# An antibody Fv against a Pyxidicoccus BON domain-containing protein

Target sequence: MLPQHRVGRLRQLLATDPRTNLLDVQLRITGNRVFIAGRVESDSLRAAVEQVVREALPPEMQVVNNLSVTAYVP

Starting Fv: VH: EVQLEESGPELVKPGASVKISCKASGYTFNDLDINWLRQKPGQGLEWIGWVFNSFTLYNEKFKDKATLTADTSSSIVYMHLSSLTSDDNAVYFCTRNDQETDKYYWGEGTLLTVSS VL: DILMTQTPLSLPVSLGDQASISCRSSQSVEDAEGDNNLEWYLQKPGQSPTLLIYKASNRASGVPDRFSGSGSGTDFTLKISRVEAEDLGVYYCFQEGDDSHTFGAGTKLEVK

The predicted pose of the binder on its target:
Amino acid sequence: MLPQHRVGRLRQLLATDPRTNLLDVQLRITGNRVFIAGRVESDSLRAAVEQVVREALPPEMQVVNNLSVTAYVP
Amino acid sequence: EVQLEESGPELVKPGASVKISCKASGYTFNDLDINWLRQKPGQGLEWIGWVFNSFTLYNEKFKDKATLTADTSSSIVYMHLSSLTSDDNAVYFCTRNDQETDKYYWGEGTLLTVSS
Amino acid sequence: DILMTQTPLSLPVSLGDQASISCRSSQSVEDAEGDNNLEWYLQKPGQSPTLLIYKASNRASGVPDRFSGSGSGTDFTLKISRVEAEDLGVYYCFQEGDDSHTFGAGTKLEVK
């Protein structure tokens, strides 16, 4: 069951969607903007997070994606 | 439980700057998401701006007066106020609206007095 | 900026009366998901403001059911069905429907 609050719902979707499967993305909604912060391992994952969020919201909502990409270095 | 602790009262001279802090504790998701407000004596509330980690939004009235920063490692948000005049005499509040619980938290307020 | 106009600025009541406070915004505060980003606060004398209503009509935790919020778009109302002494103070509406956030000027609820 998805949480009732918009930020909790989005975070749960990001945690369960196979394209993202992320547990710790920071989200905040203000007006018609969704702010995304945190770290991801690749540009493709950063783009996937944005896509999952956009699919869950009306197209009029602006997504402000400030995820930083920190490549994992072995 | 989230708690917001503001720095203590400030007495400054006109033209000076001041830095007010808001320390947050009890965070569940390791984010730092704080609004700043002020209330002049006997007057209503004014929104100054908002900080969410590296993001900021400002009331246009305060863009040249206030600068908001966050230190997420220490859970402290700072508001720097510049070029102070007696028009800046007020109590300054930091607040948090937790969007997962819809709970609101308020600091105790920081009294700023600009002596002429 | 969205201008918030609160009426009346002063509202004298007898305890037990119904009170009604209006807030009108210069632009819609409704977001793309249909939420009206409008809050009501009460500031009692010598205290910090406390949240009463969020998203126009939802009572905050611990707020008595004699408080109700209504409205959408640009016109909003806070009603108190039976005013008690603890309800006296200044009521503010607050909008966050755009990048700027603005308070109304306040309504002082006081005993006649």

The site on this BON domain-containing protein spanned a helix bearing Arg6 and Arg11, strands presenting Gln26, Arg28, Phe35 and Ala37, and loops around Gly31 and Pro58. Binder residues are marked VH or VL, and all others belong to the target. Numbering is sequential along each chain.

All structures and changes in binding were computed, not measured. Each trial modified the reference, the best design so far.

## The strands and the neighbouring helix

Trial 1 combined VH p.Trp50Gln with VL p.Asp35Gly, and the variant was predicted to bind worse. VH Trp50, in CDR-H2, had rested against Arg28 and Phe35, whereas glutamine only grazed Arg28 and Thr30. In CDR-L1, glycine gave up a salt bridge to Arg6. Losing either the broad ring or the charge pair could explain the decline.

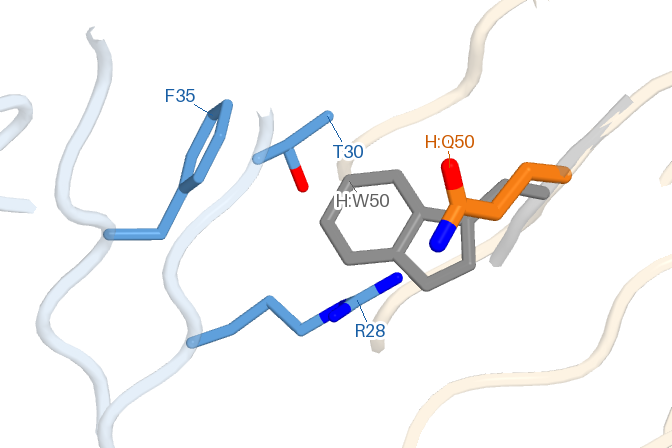
VH p.Trp50Gln beside Arg28, Thr30 and Phe35, with the old side chain gray, the new one orange and target residues blue. The close-ups each come from a single predicted structure, whose polar contacts are dashed; the discussion ignores those that don't recur across predictions.

With VH p.Asn97Ile and VL p.Asn37Ser in trial 2, predicted engagement remained steady, and the reference stayed. VH position 97, in CDR-H3, held no lasting contact before or after, and VL Asn37 had only brushed Arg6, so there was probably little to lose.

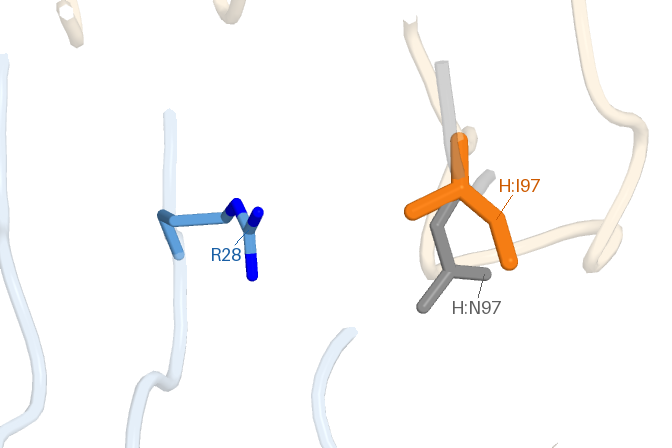
VH p.Asn97Ile, shown with target Arg28.

Trial 3 paired VH p.Phe55Tyr with VL p.Asp35Pro. In a word, the prediction was worse. VH Phe55 had lain across Phe35, Val64 and Asn66; tyrosine hydrogen-bonded to Arg33 but kept only Phe35 of those partners. Proline removed the salt bridge to Arg6, so both edits carried a plausible cost.

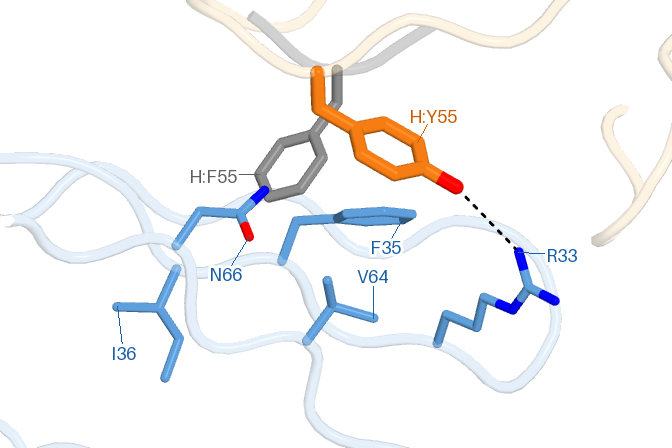
VH p.Phe55Tyr among target Arg33, Phe35, Val64 and Asn66.

In trial 4, VH p.Asp33Ser and VL p.Asp31Met were predicted to leave binding about unchanged, and neither was kept. Serine replaced a salt bridge to Arg28 with a hydrogen bond, while methionine traded a bridge to Arg6 for contact with Gly31. The new interactions may have offset the lost charges.

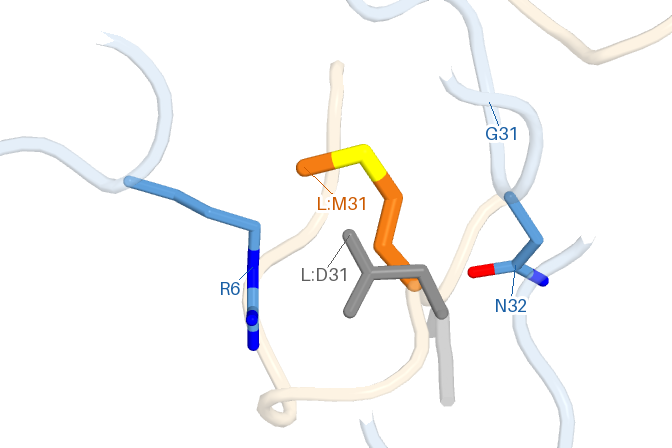
VL p.Asp31Met near target Arg6, Gly31 and Asn32.

The trial 5 variant, VH p.Asp102Leu with VL p.Glu96Trp, was expected to bind worse. Leucine touched Gln4 in place of a hydrogen bond to His5. In CDR-L3, tryptophan leaned on Thr30 and lost a backbone hydrogen bond with Gly31. VH Glu100 also lost its bond to His5, suggesting that added bulk did not repay the polar losses.

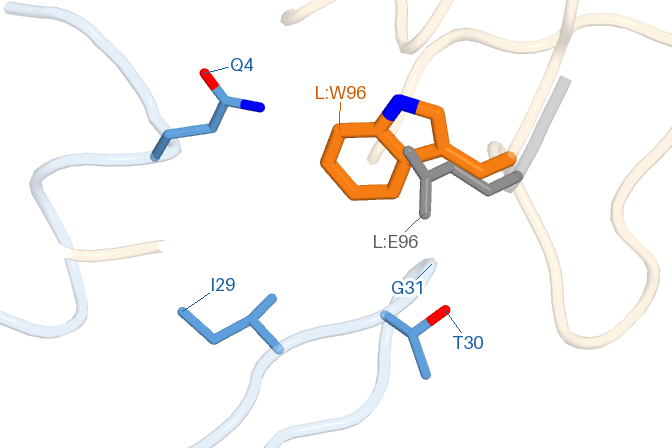
VL p.Glu96Trp beside target Thr30 and Gly31.

Trial 6 introduced VH p.Trp50Arg and VH p.Asn97Ser, and predicted engagement faded sharply. No reliable complex emerged, so new contacts could not be read. Replacing the ring beside Arg28 with another positive charge may have caused repulsion.

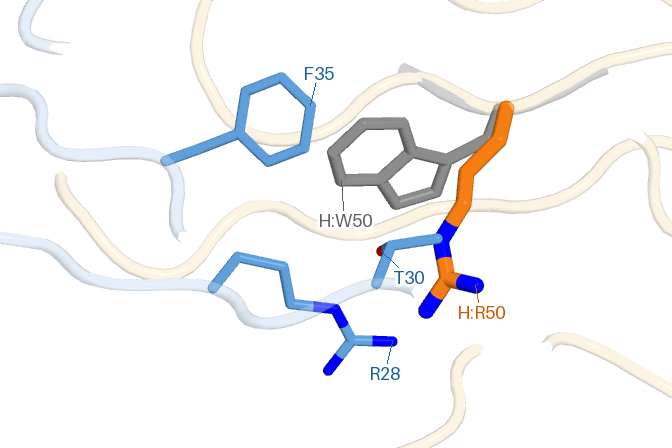
VH p.Trp50Arg laid onto the earlier design's pose, with target Arg28, Thr30 and Phe35.

For trial 7, VH p.Asn53Val with VH p.Ser54Glu, the one-word prediction was better. Valine exchanged a hydrogen bond to Gln26 for nonpolar contact with Ala37, glutamate preserved the hydrogen bond to Asn66, and neighbouring VH Phe55 reached Ile36. CDR-H2 may have fitted the strands more closely, though neither edit was tested alone. Both entered the reference.

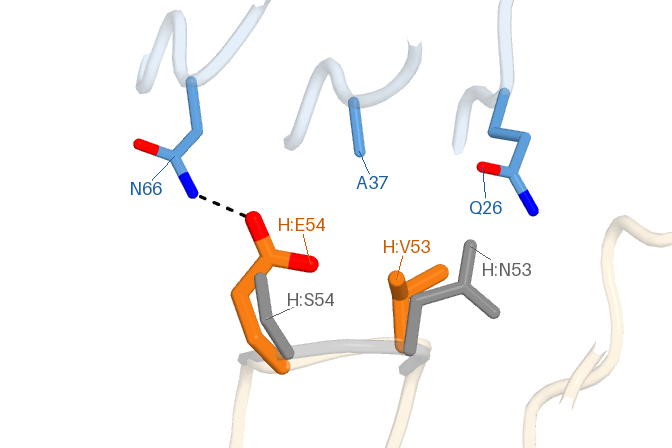
VH p.Asn53Val and VH p.Ser54Glu with target Gln26, Ala37 and Asn66.

Against this new reference, VH p.Asn97Ser and VL p.Asn58Ala in trial 8 were predicted to make little difference, and were set aside. Neither position had a stable target contact in either form. Tolerance of the serine here pointed to VH Arg50 as the likelier problem in trial 6.

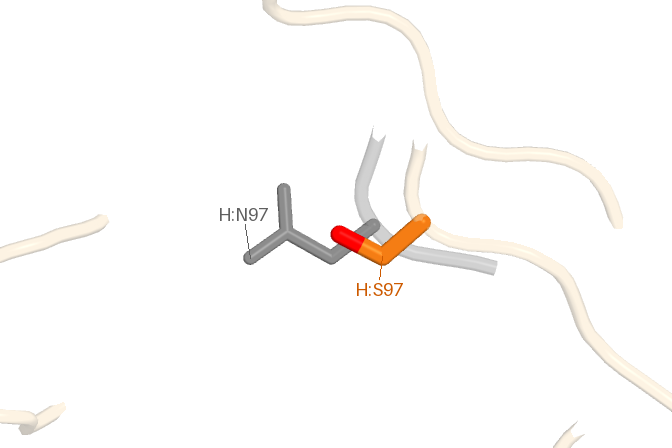
VH p.Asn97Ser, with no target residue near enough to draw.

Trial 9 tested VH p.Phe52Tyr with VH p.Phe55Ile, and the variant was predicted to bind far worse. VH Phe52 had covered Gln26, Leu27, Arg28 and Phe35, while VH Phe55 covered Phe35, Ile36, Val64 and Asn66. The variant could not be placed with confidence. An added hydroxyl, a missing ring or both may have spoiled a close aromatic fit.

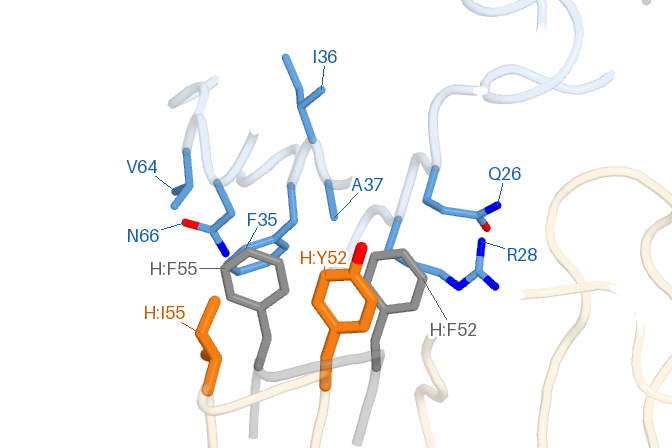
VH p.Phe52Tyr and VH p.Phe55Ile with target Gln26, Arg28, Phe35 and Val64.

## Around His5, Thr30 and Arg11

Predicted engagement held level in trial 10, with VH p.Asp102Met and VL p.Glu96Asp, and the reference stood. Methionine lost the contact with His5, while aspartate skimmed Thr30 and Gly31 as glutamate had. That hydrogen bond to His5 therefore seemed dispensable, although gains elsewhere, including VH Trp50 against Arg28, may have compensated.

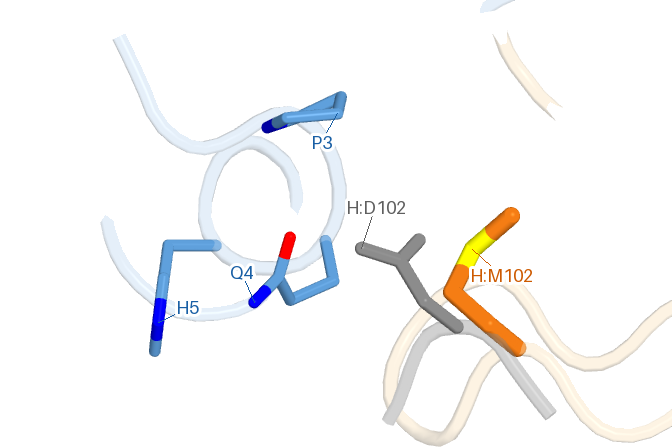
VH p.Asp102Met near target Pro3, Gln4 and His5.

Trial 11 joined VL p.Asn37Tyr to VL p.His101Phe, and the computed verdict was, in short, worse. Tyrosine gained a hydrogen bond and packing with Arg6. Phenylalanine still touched Thr30 but could not hydrogen-bond to it as histidine had. These contacts did not clearly explain the decline.

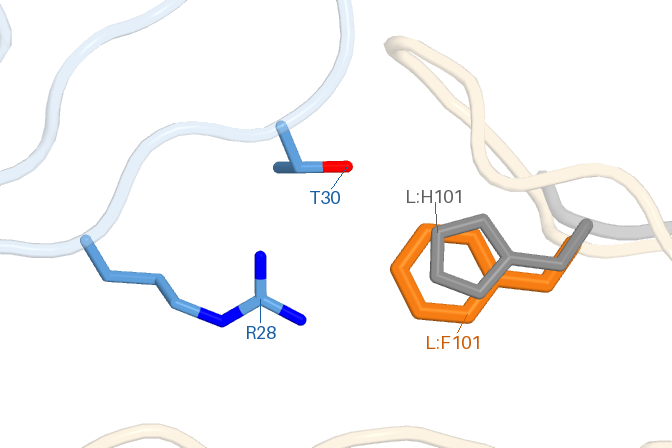
VL p.His101Phe beside target Arg28 and Thr30.

In trial 12, VH p.Asp31Thr and VL p.Asn37Arg were predicted to leave an equivalent binder, and were not retained. Threonine surrendered a salt bridge to Arg11 and close contact with Gln26 and Arg28, while the new arginine reached Gly31. The bond from VL His101 to Thr30 vanished here too, making its loss a doubtful sole explanation for trial 11.

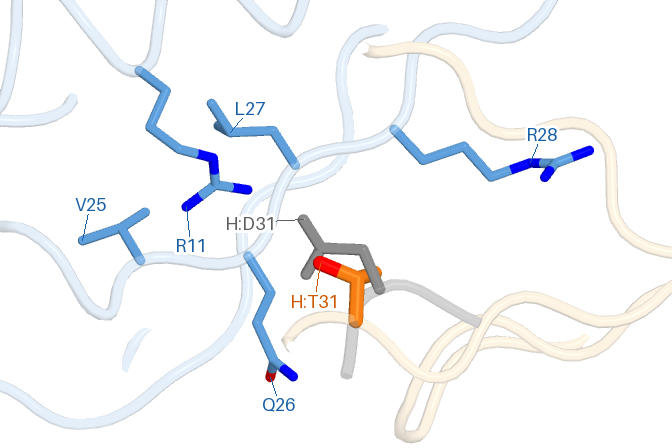
VH p.Asp31Thr with target Arg11, Gln26, Leu27 and Arg28.

## Arg6 and the adjoining loops

The trial 13 variant carried VL p.Val29Leu and VL p.Glu33Met and was predicted to bind better. VL Glu33 had formed salt bridges with Arg6 and Arg9. Methionine lost these but stayed against Arg6 and Pro58, added Ile29 and Met61, and hydrogen-bonded to Arg6 through its backbone. A flexible nonpolar chain plausibly suited this partly hydrophobic patch. VL position 29 made no lasting contact, though an indirect effect remained possible. Both edits were carried forward.

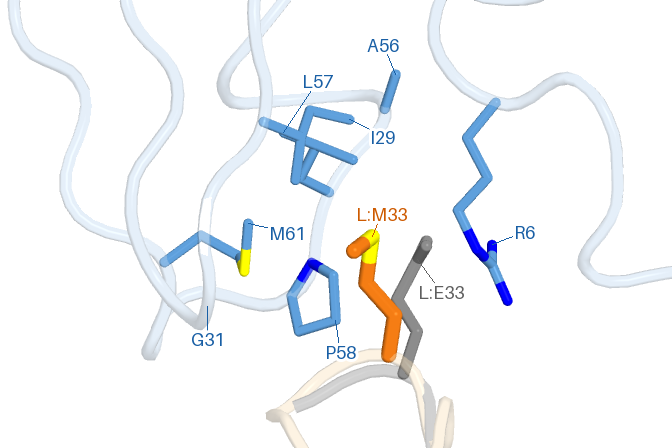
VL p.Glu33Met among target Arg6, Ile29, Pro58 and Met61.

With VL p.Asp35Thr and VL p.Lys55Arg in trial 14, modelled engagement stayed about the same, and neither was adopted. The new arginine, in CDR-L2, bonded to the backbone of Gln4 instead of Pro3. Threonine replaced the Arg6 salt bridge with a hydrogen bond and packing, and VL Asp31 regained its own bridge to Arg6. Continued contact may have distinguished threonine from the earlier glycine and proline.

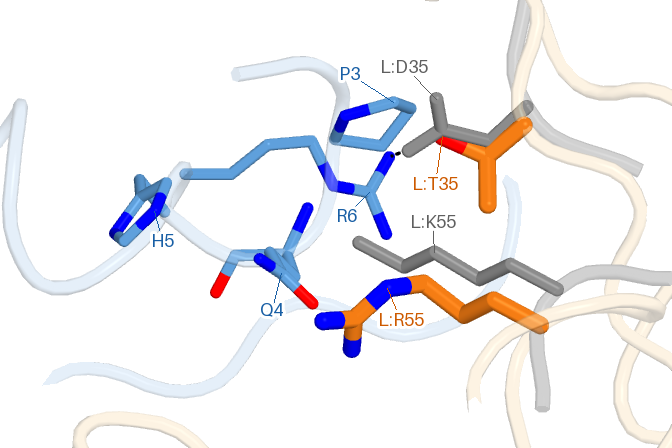
VL p.Lys55Arg and VL p.Asp35Thr along target Pro3 to Arg6.

Trial 15 brought VH p.Leu57Arg and VL p.Ala32Phe. Summed up in a word, predicted binding was better. VH Leu57 had scarcely reached Arg33, whereas arginine lay against Phe35. VL Phe32 kept alanine's backbone hydrogen bond to Asn32 and its contacts with Pro58 and Met61, and added packing against Asn32 and Glu60. Either larger side chain may have helped by covering more surface, and both joined the reference.

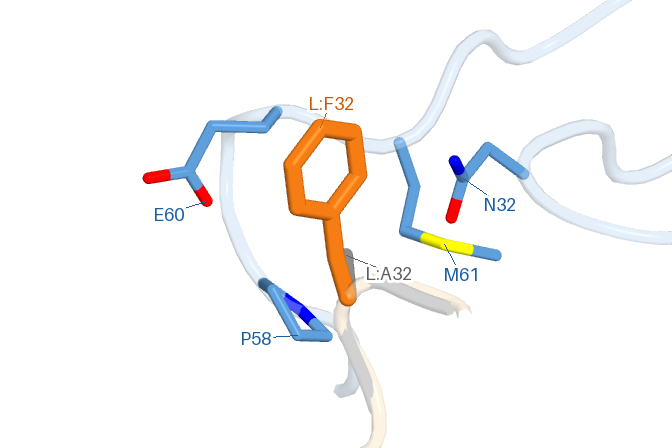
VL p.Ala32Phe with target Asn32, Pro58, Glu60 and Met61.

Against that reference, VH p.Asp102Tyr and VL p.Asp31Phe in trial 16 were predicted to leave a poorer binder. Tyrosine engaged Arg6 instead of the His5 backbone, and phenylalanine extended beyond Gly31 to Asn32 and Met61. Meanwhile VL Phe32 left Pro58, and hydrogen bonds from VH Glu100 to His5 and VL Lys55 to Pro3 disappeared. The new rings may have displaced their neighbours.

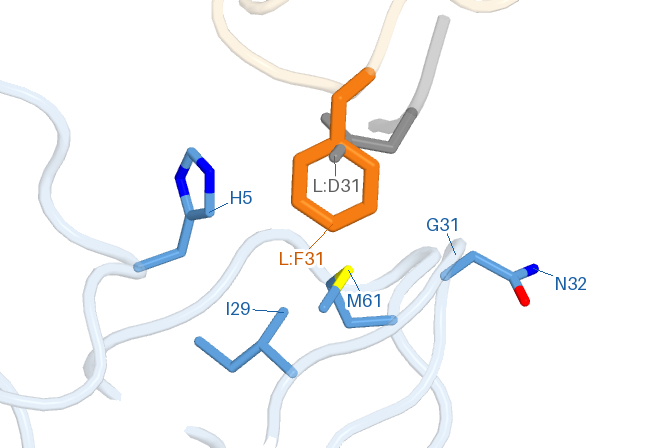
VL p.Asp31Phe near target Gly31, Asn32 and Met61.

## The strand face at Gln26 and Ala37

In trial 17, the VH p.Phe52Glu and VH p.Val53Gly variant was predicted to bind far worse. The replaced side chains had together covered Gln26 through Arg28, Phe35 and Ala37. No dependable pose was found, but a carboxylate and a glycine presumably could not supply that packing, even with positive Arg28 nearby.

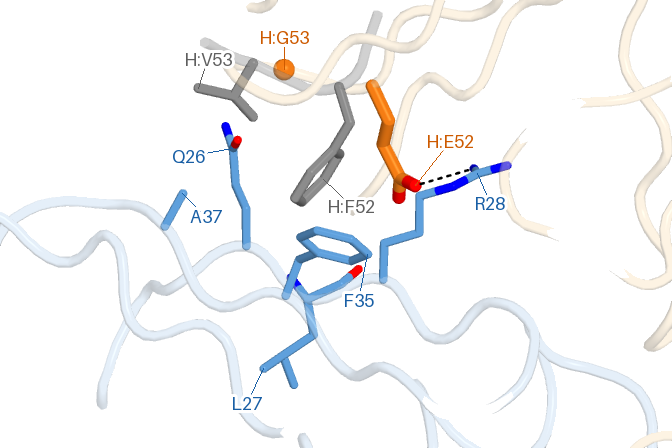
VH p.Phe52Glu and VH p.Val53Gly with target Gln26, Arg28, Phe35 and Ala37.

## The whole interface

The best design came from trial 15 and carried VH p.Asn53Val, p.Ser54Glu and p.Leu57Arg, with VL p.Val29Leu, p.Ala32Phe and p.Glu33Met. It was predicted to bind far better than the start, with moderate confidence in the modelled interface.

Final Fv: VH: EVQLEESGPELVKPGASVKISCKASGYTFNDLDINWLRQKPGQGLEWIGWVFVEFTRYNEKFKDKATLTADTSSSIVYMHLSSLTSDDNAVYFCTRNDQETDKYYWGEGTLLTVSS VL: DILMTQTPLSLPVSLGDQASISCRSSQSLEDFMGDNNLEWYLQKPGQSPTLLIYKASNRASGVPDRFSGSGSGTDFTLKISRVEAEDLGVYYCFQEGDDSHTFGAGTKLEVK

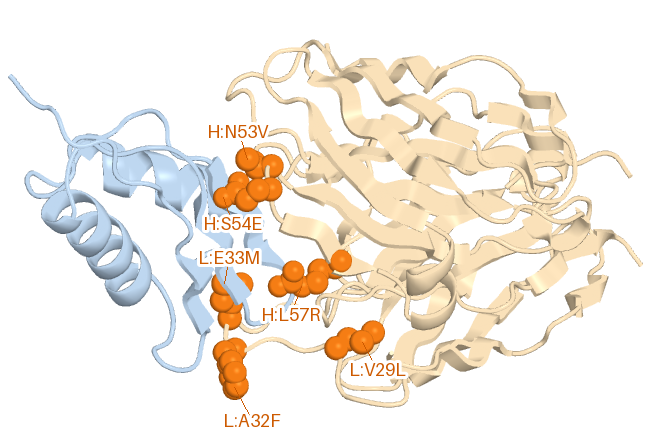
The final complex, with the target pale blue, the binder pale orange and side chains changed from the start as orange spheres.

The predictions favored two largely nonpolar patches. On the strands around Phe35, they favored aromatic VH Trp50, Phe52 and Phe55, accompanied by compact VH Val53, hydrogen-bonding VH Glu54 and long VH Arg57. At Pro58 and Met61, they favored hydrophobic VL Phe32 and Met33. Since edits came in pairs, these individual preferences remained inferences.

Around those patches, the favored design kept acids facing the target's arginines: VH Asp33 at Arg28, VH Asp31 and Glu100 at Arg11, VL Asp35 at Arg6 and VL Asp99 at Arg33. Small hydroxyl side chains appeared tolerable at VH positions 31 and 33 and VL position 35. VH Gln99, which bonded to the Ile29 backbone, was never varied, nor were VH Glu100 and VL Asp99.

The predictions argued most strongly against disturbing the CDR-H2 aromatics. They also disfavored pairs that removed the Arg6 contact at VL position 35, or introduced rings at VL positions 31, 37, 96 or 101 or VH position 102. Added bulk fared best where it extended nonpolar contact over the Phe35 face and the Pro58 loop.